# Interface review: a minibinder against a Nostoc acetyltransferase

The target is a GCN5-related N-acetyltransferase from Nostoc, possibly a single domain of the protein.

Target sequence: MEFQLRQANKDDWDFIWSLRVVTMKDMIAQSYGWDENIQRSYAQESLTGKLILVYGVAVGVITFSDWGEQLHLTWLAIVPQMQRQGLGSNLIQYCQQQATKLGKPLTLQVLRNNPAVSLYRRFGFEISEQNTSDKCKDARLMRW

Starting binder, 71 residues: QSIRERVYPNGPNGPILRIISAPGRVRLIFTDPQGFRREKTYDFPPGDAAAEQNHIRDFVAEVARERRARQ

This is the structural model for those sequences.
């Protein structure tokens, strides 16, 4: 599936916030609990990221942090309507291509209850051994 | 002036999505150079921007799924 990327800006806030709620709220509530003020702060960081467009329509968000040692995928989310159509796989491949261009490993964190863990494993991500001792924590670090 | 049109071309030979918005109604038209065409009109409570956006995304998802199935 073809997609385009566009730099996010302040006018995208309503979309980014609604995307955070619809894709993350249930998992976070079942994990460490949903605090709306904290989650708004996390979603605000995605204003520095990119919107994912299909046929010109915003359907998701992708945000990286390039801190020097690794490329970190901070958030990747797709509206429910576009899930399970191969877009997620194409976006993971895009992320891997960006890490390869930089010559850096690609990392991300996933909640333990997030079904996307199996998809990341199919694309060669592995759970970090340093995070296996933190089973009482709600998220796992994965690395490619 | 209560009607807005947005046109999203996707490259010089790519498909085109047209979104025609009016209070409580959106008409969506998708075409490609190979003759594929889909068109839908959705009604929703006037002023419900969230409903409008969900209809637009539902249409985009439906078109994308149909086009992928033809490959």
């Amino acid at each position: 599936m073809e997609f385009q990327l566009r730099q996010a800006n302040k006018d995208d806030w309503d979309f980014i916030w609604s995307l955070r709620v619809v894709t993350m709220k249930d998992m976070i509530a079942q994990s460490y609990g949903w605090d709306e003020n904290i989650q708004r702060s996390y979603a605000q960081e995605s204003l520095t990221g990119k919107l994912i467009l299909v046929y010109g329509v915003a359907v998701g968000v992708i945000t990286f942090s390039d801190w020097g040692e690794q490329l970190h995928l901070t958030w990747l989310a797709i509206v429910p309507q576009m899930q399970r159509q191969g877009l997620g796989s194409n976006l993971i491949q895009y992320c891997q291509q960006q890490a390869t261009k930089l010559g850096k490993p690609l990392t991300l964190q996933v909640l333990r209850n997030n079904p996307a863990v199996s998809l990341y494993r199919r694309f060669g991500f592995e759970i970090s051994e340093q995070n296996t001792s933190d089973k009482c924590k709600d998220a796992r670090l994965m690395r490619w | 002036q209560s009607i807005r049109e947005r046109v999203y071309p996707n490259g010089p030979n790519g498909p085109i999505l047209r979104i025609i918005s009016a209070p409580g109604r959106v008409r969506l038209i998708f075409t490609d150079p190979q003759g594929f065409r889909r068109e839908k009109t959705y009604d929703f409570p006037p002023g419900d921007a969230a409903a409008e956006q969900n209809h637009i995304r539902d249409f985009v998802a439906e078109v994308a799924r149909e086009r992928r199935a033809r490959q």

The site combines the target's strand residues V54, V57 and V59, the adjoining loop at Y55 and G56, and a stretch including V79, Q81, M82 and Q85. The binder lays its helix across this surface, while its strands and a loop meet target Y55 and G56.

All structures and binding effects here are computed, not measured. Every substitution is in the binder, and each variant is built on and compared with the reference, the best design up to that point.

## The helix end and the loop

A64F sharply decreases predicted affinity. The original alanine only grazes target M1, Y55, M82 and Q85. The variant has no reliable modelled pose, so contacts cannot explain the loss.

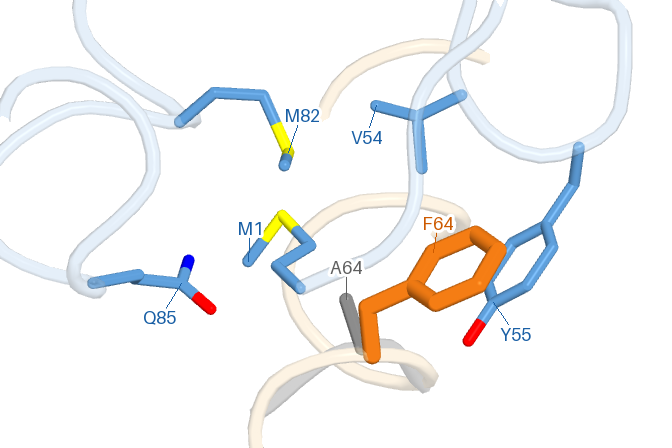
A64F overlaid on the earlier pose near target Y55, M82 and Q85, with the old side chain gray, the new one orange and target residues blue. Dashes in these pictures mark polar contacts in a single prediction; some don't hold up in repeat predictions, and the text doesn't count them.

N10S with R68M is predicted to weaken binding greatly. Binder N10 rests on target Y55, and binder R68 hydrogen-bonds to the backbone of target Q85. Methionine cannot donate that bond, but the pose is uncertain and either substitution could be responsible.

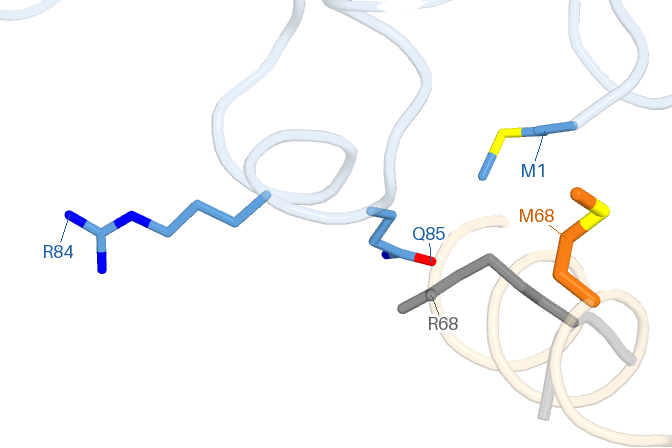
R68M overlaid on the earlier pose, beside target M1, R84 and Q85.

N10Q with R68K is predicted to improve binding, and this variant becomes the reference. The longer amide still lies against target Y55, while the lysine only brushes target Q85 and binder P15 leaves target Y55. These contacts offer no clear reason for the gain.

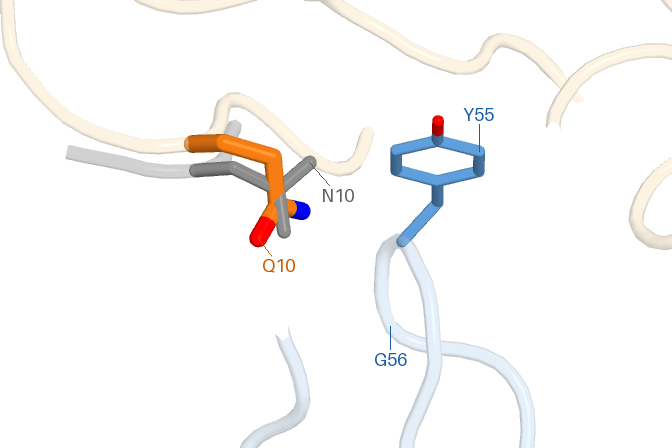
N10Q beside target Y55 and G56.

## Contacts around target Y55, V57 and Q81

D58H with V60P is expected to hurt badly. In the reference, binder D58 hydrogen-bonds to target Q81, and binder V60 sits against target V54 and V57. No dependable pose emerges. Proline lacks a backbone NH and may disrupt the helix, though the histidine could also contribute.

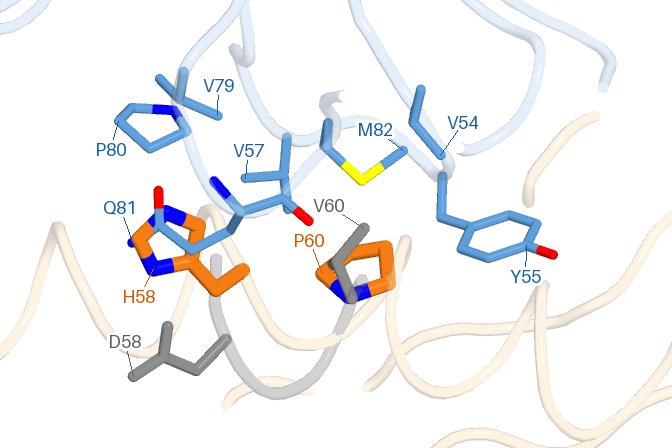
V60P and D58H overlaid on the earlier pose, near target V54, V57 and Q81.

Q10I with D58S also lowers predicted affinity steeply. The pair replaces the amide against target Y55 with a branched hydrocarbon and shortens the side chain bonded to target Q81. The binder cannot be placed with confidence, leaving the cause open.

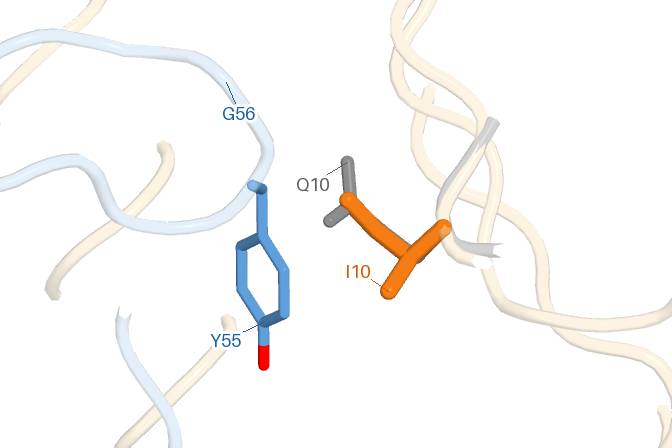
Q10I overlaid on the earlier pose, beside target Y55 and G56.

L17T with I56Q is predicted to impair binding severely. Binder L17, on a strand, touches target Y55, and binder I56, on the helix, touches target V57. Making both more polar plausibly weakens this hydrophobic packing, although no trustworthy pose confirms it.

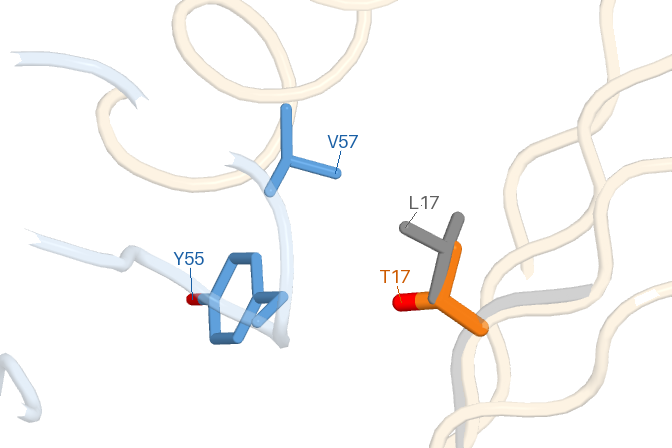
L17T overlaid on the earlier pose, beside target Y55 and V57.

F30M with A61M brings a large decrease in predicted affinity. Binder M30 keeps the contact with target Y55, whereas binder M61 retains target M82 but loses Q81. The bond from binder D58 to target Q81 also goes. New contacts, including a hydrogen bond from binder Q10 to the target's Y55 backbone, apparently do not compensate.

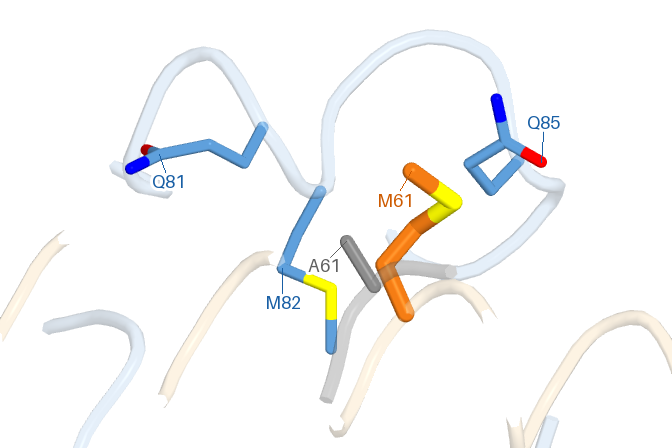
A61M beside target Q81, M82 and Q85.

## The helix face at positions 57 and 64

A64F, now in the Q10 and K68 background, is predicted to weaken binding substantially. This time there is a pose, with the ring against target E2, V54, Y55, M82 and Q85, far more contact than alanine makes. That packing does not explain the decrease.

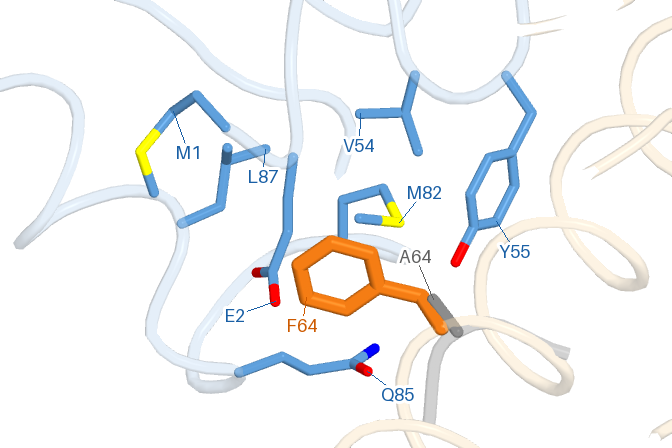
A64F among target E2, V54, Y55, M82 and Q85.

R57L increases predicted affinity and is carried forward. The arginine lies against target F15 and V79 and hydrogen-bonds to the target's A58 backbone; leucine instead meets target V79 and Q81. Binder N54 takes over from D58 in bonding to target Q81, and binder A64 settles against target M1. A nonpolar side chain probably suits this valine-rich patch better than a charged one.

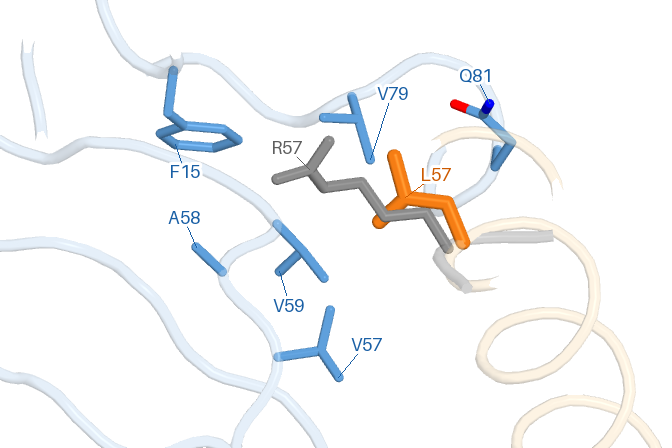
R57L near target F15, A58, V79 and Q81.

L57F with A64F is predicted to strengthen binding, giving a new reference. Binder F57 keeps target V79 and Q81 and adds target V57 and V59. Binder F64 exchanges alanine's contact with target M1 for E2, V54, Y55, M82 and Q85. Since A64F is expected to hurt alongside binder R57, its effect may depend on how position 57 seats the helix. L57F is not tested alone, so the gain belongs to the pair.

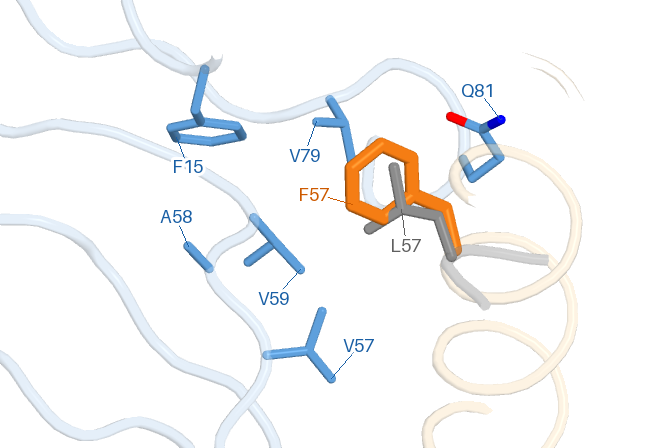
L57F among target V57, V59, V79 and Q81.

F64L with K68Y is expected to hurt considerably. Leucine keeps target V54 and Y55 and picks up M1, but loses E2, M82 and Q85. In this reference, binder K68 forms a salt bridge with target E2 and a hydrogen bond to the target's Q85 backbone, and tyrosine makes neither. Binder A61 also leaves target Q81. Lost packing and lost charge pairing may both contribute.

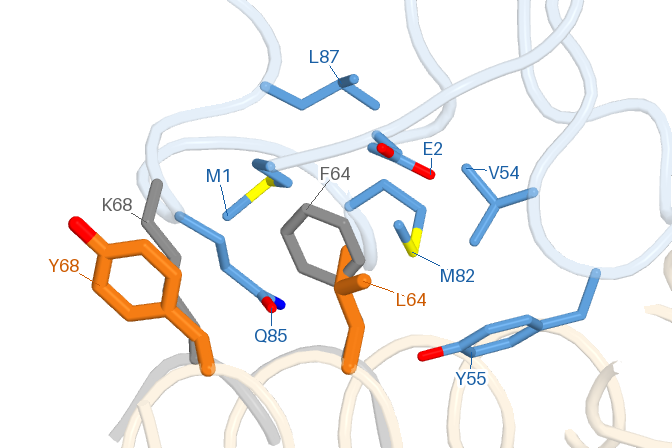
F64L and K68Y near target E2, V54, Y55, M82 and Q85.

With F57M, predicted affinity decreases. Methionine keeps target V59, V79 and Q81 but misses target V57, and the bond to target Q81 passes from binder N54 back to D58. This single substitution suggests that a broad ring fills the patch better than a flexible chain.

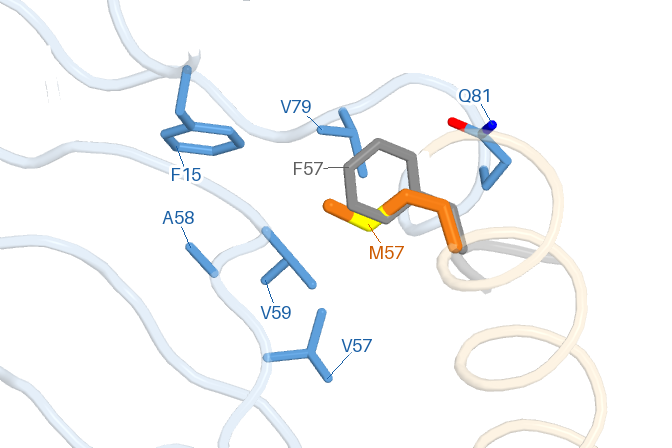
F57M near target V57, V59, V79 and Q81.

D58E with A61L is predicted to impair binding markedly. Binder D58 only skims target Q81 here, and glutamate finds no stable partner. Leucine meets target Q85 in place of Q81, while binder F64 shifts from target E2, V54 and Y55 to M1. Extra bulk at position 61 may displace the helix, which would also fit the variant containing A61M.

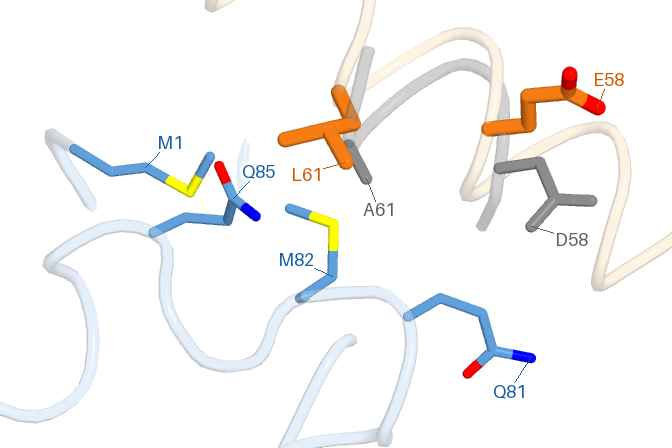
A61L and D58E near target Q81, M82 and Q85.

F57K with F64V causes a steep fall in predicted affinity, and the pose becomes unreliable. Both rings are removed, with a charge introduced at the target's valine patch and a much smaller side chain facing target Y55 and M82. Either could account for the loss.

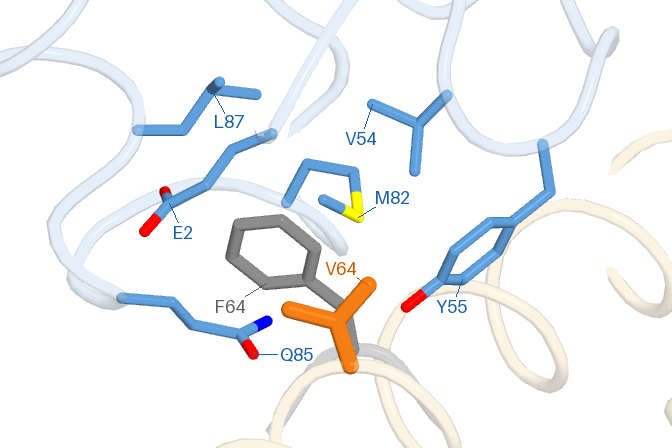
F64V overlaid on the earlier pose, near target V54, Y55, M82 and Q85.

## The rim around target Y55 and Q85

V63T with R65K leaves predicted affinity essentially unchanged, and the reference stays. Threonine, similar in shape to valine, still rests on target Y55. Lysine, like arginine, makes only glancing contact with target Q85.

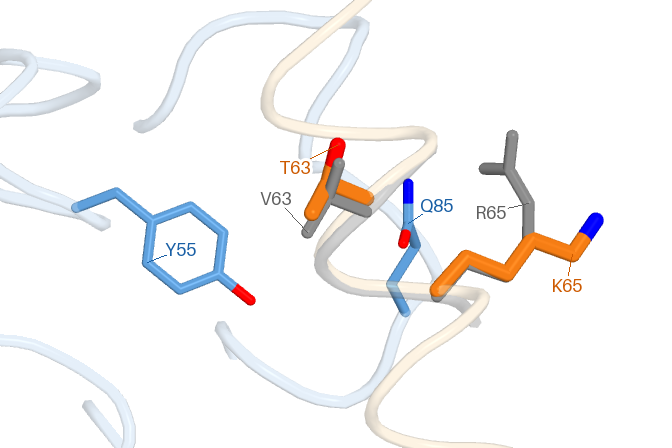
V63T and R65K beside target Y55 and Q85.

F57R with R67E is predicted to weaken binding greatly. Arginine regains target F15 and the bond to the target's A58 backbone, but gives up target V57 and V59. Glutamate loses the hydrogen bond that binder R67 makes to target Y55. The result echoes the earlier pairing of binder R57 and F64, though R67E may share the blame.

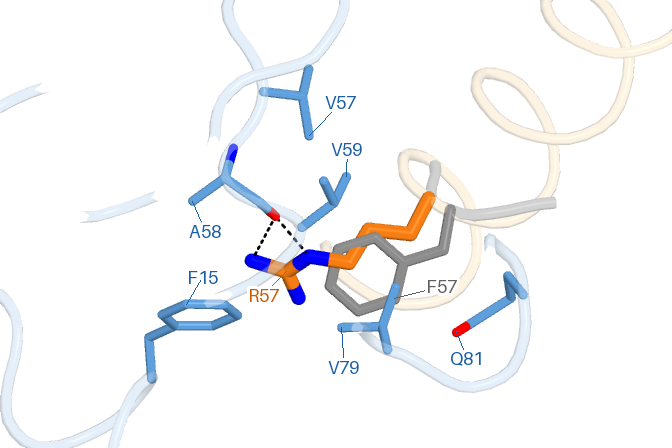
F57R near target F15, V57, A58, V59 and V79.

Q10M with R67F is expected to hurt substantially. Methionine maintains the loop's contact with target Y55, but phenylalanine hardly reaches that residue and cannot hydrogen-bond to it. The lost bond is a plausible cause, although neither variant at position 67 isolates it.

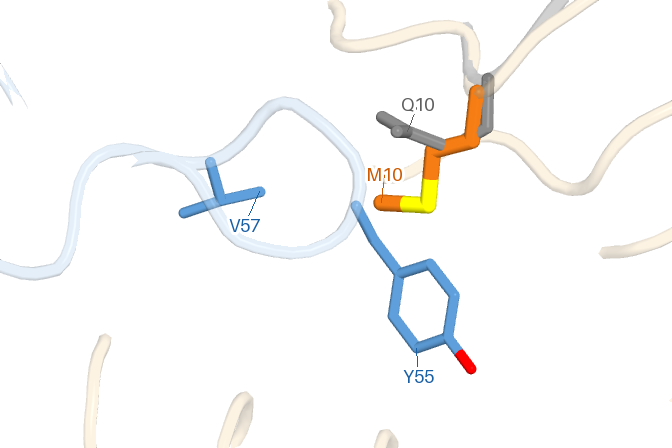
Q10M near target Y55 and V57, with the old binder overlaid on the new pose.

## What the target wants

The best design carries N10Q, R57F, A64F and R68K. Its predicted affinity is far above that of the start, and its interface is modelled with confidence.

Final binder: QSIRERVYPQGPNGPILRIISAPGRVRLIFTDPQGFRREKTYDFPPGDAAAEQNHIFDFVAEVFRERKARQ

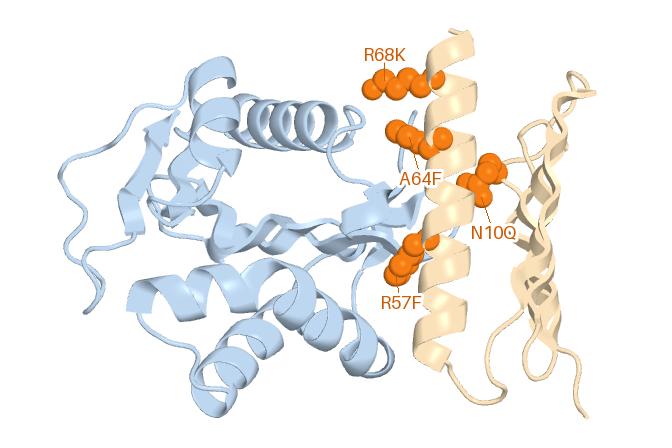
The final complex, with the target pale blue, the binder pale orange and side chains that differ from the start as orange spheres.

The predictions favor a hydrophobic helix face with polar contacts at its edges. Binder position 57 prefers a nonpolar side chain, with phenylalanine covering target V57, V59, V79 and Q81. Phenylalanine at binder position 64 spans target V54, Y55 and M82, but appears in a favored design only together with binder F57. Binder I56 and V60 complete the face, and position 61 seems best kept small.

Around target Y55, the predictions support keeping binder Q10, L17, F30 and the hydrogen-bonding R67. Binder N54 supplies an amide for target Q81, and binder K68 a positive charge for target E2. Evidence for these supporting positions comes from paired substitutions or modelled contacts alone. Conservative changes at binder positions 63 and 65 appear tolerated.

On the same predictions, avoid charge at binder position 57, F64 alongside R57, bulk at 61, proline within the helix, and polar replacements for the hydrophobic contacts at 17 and 56.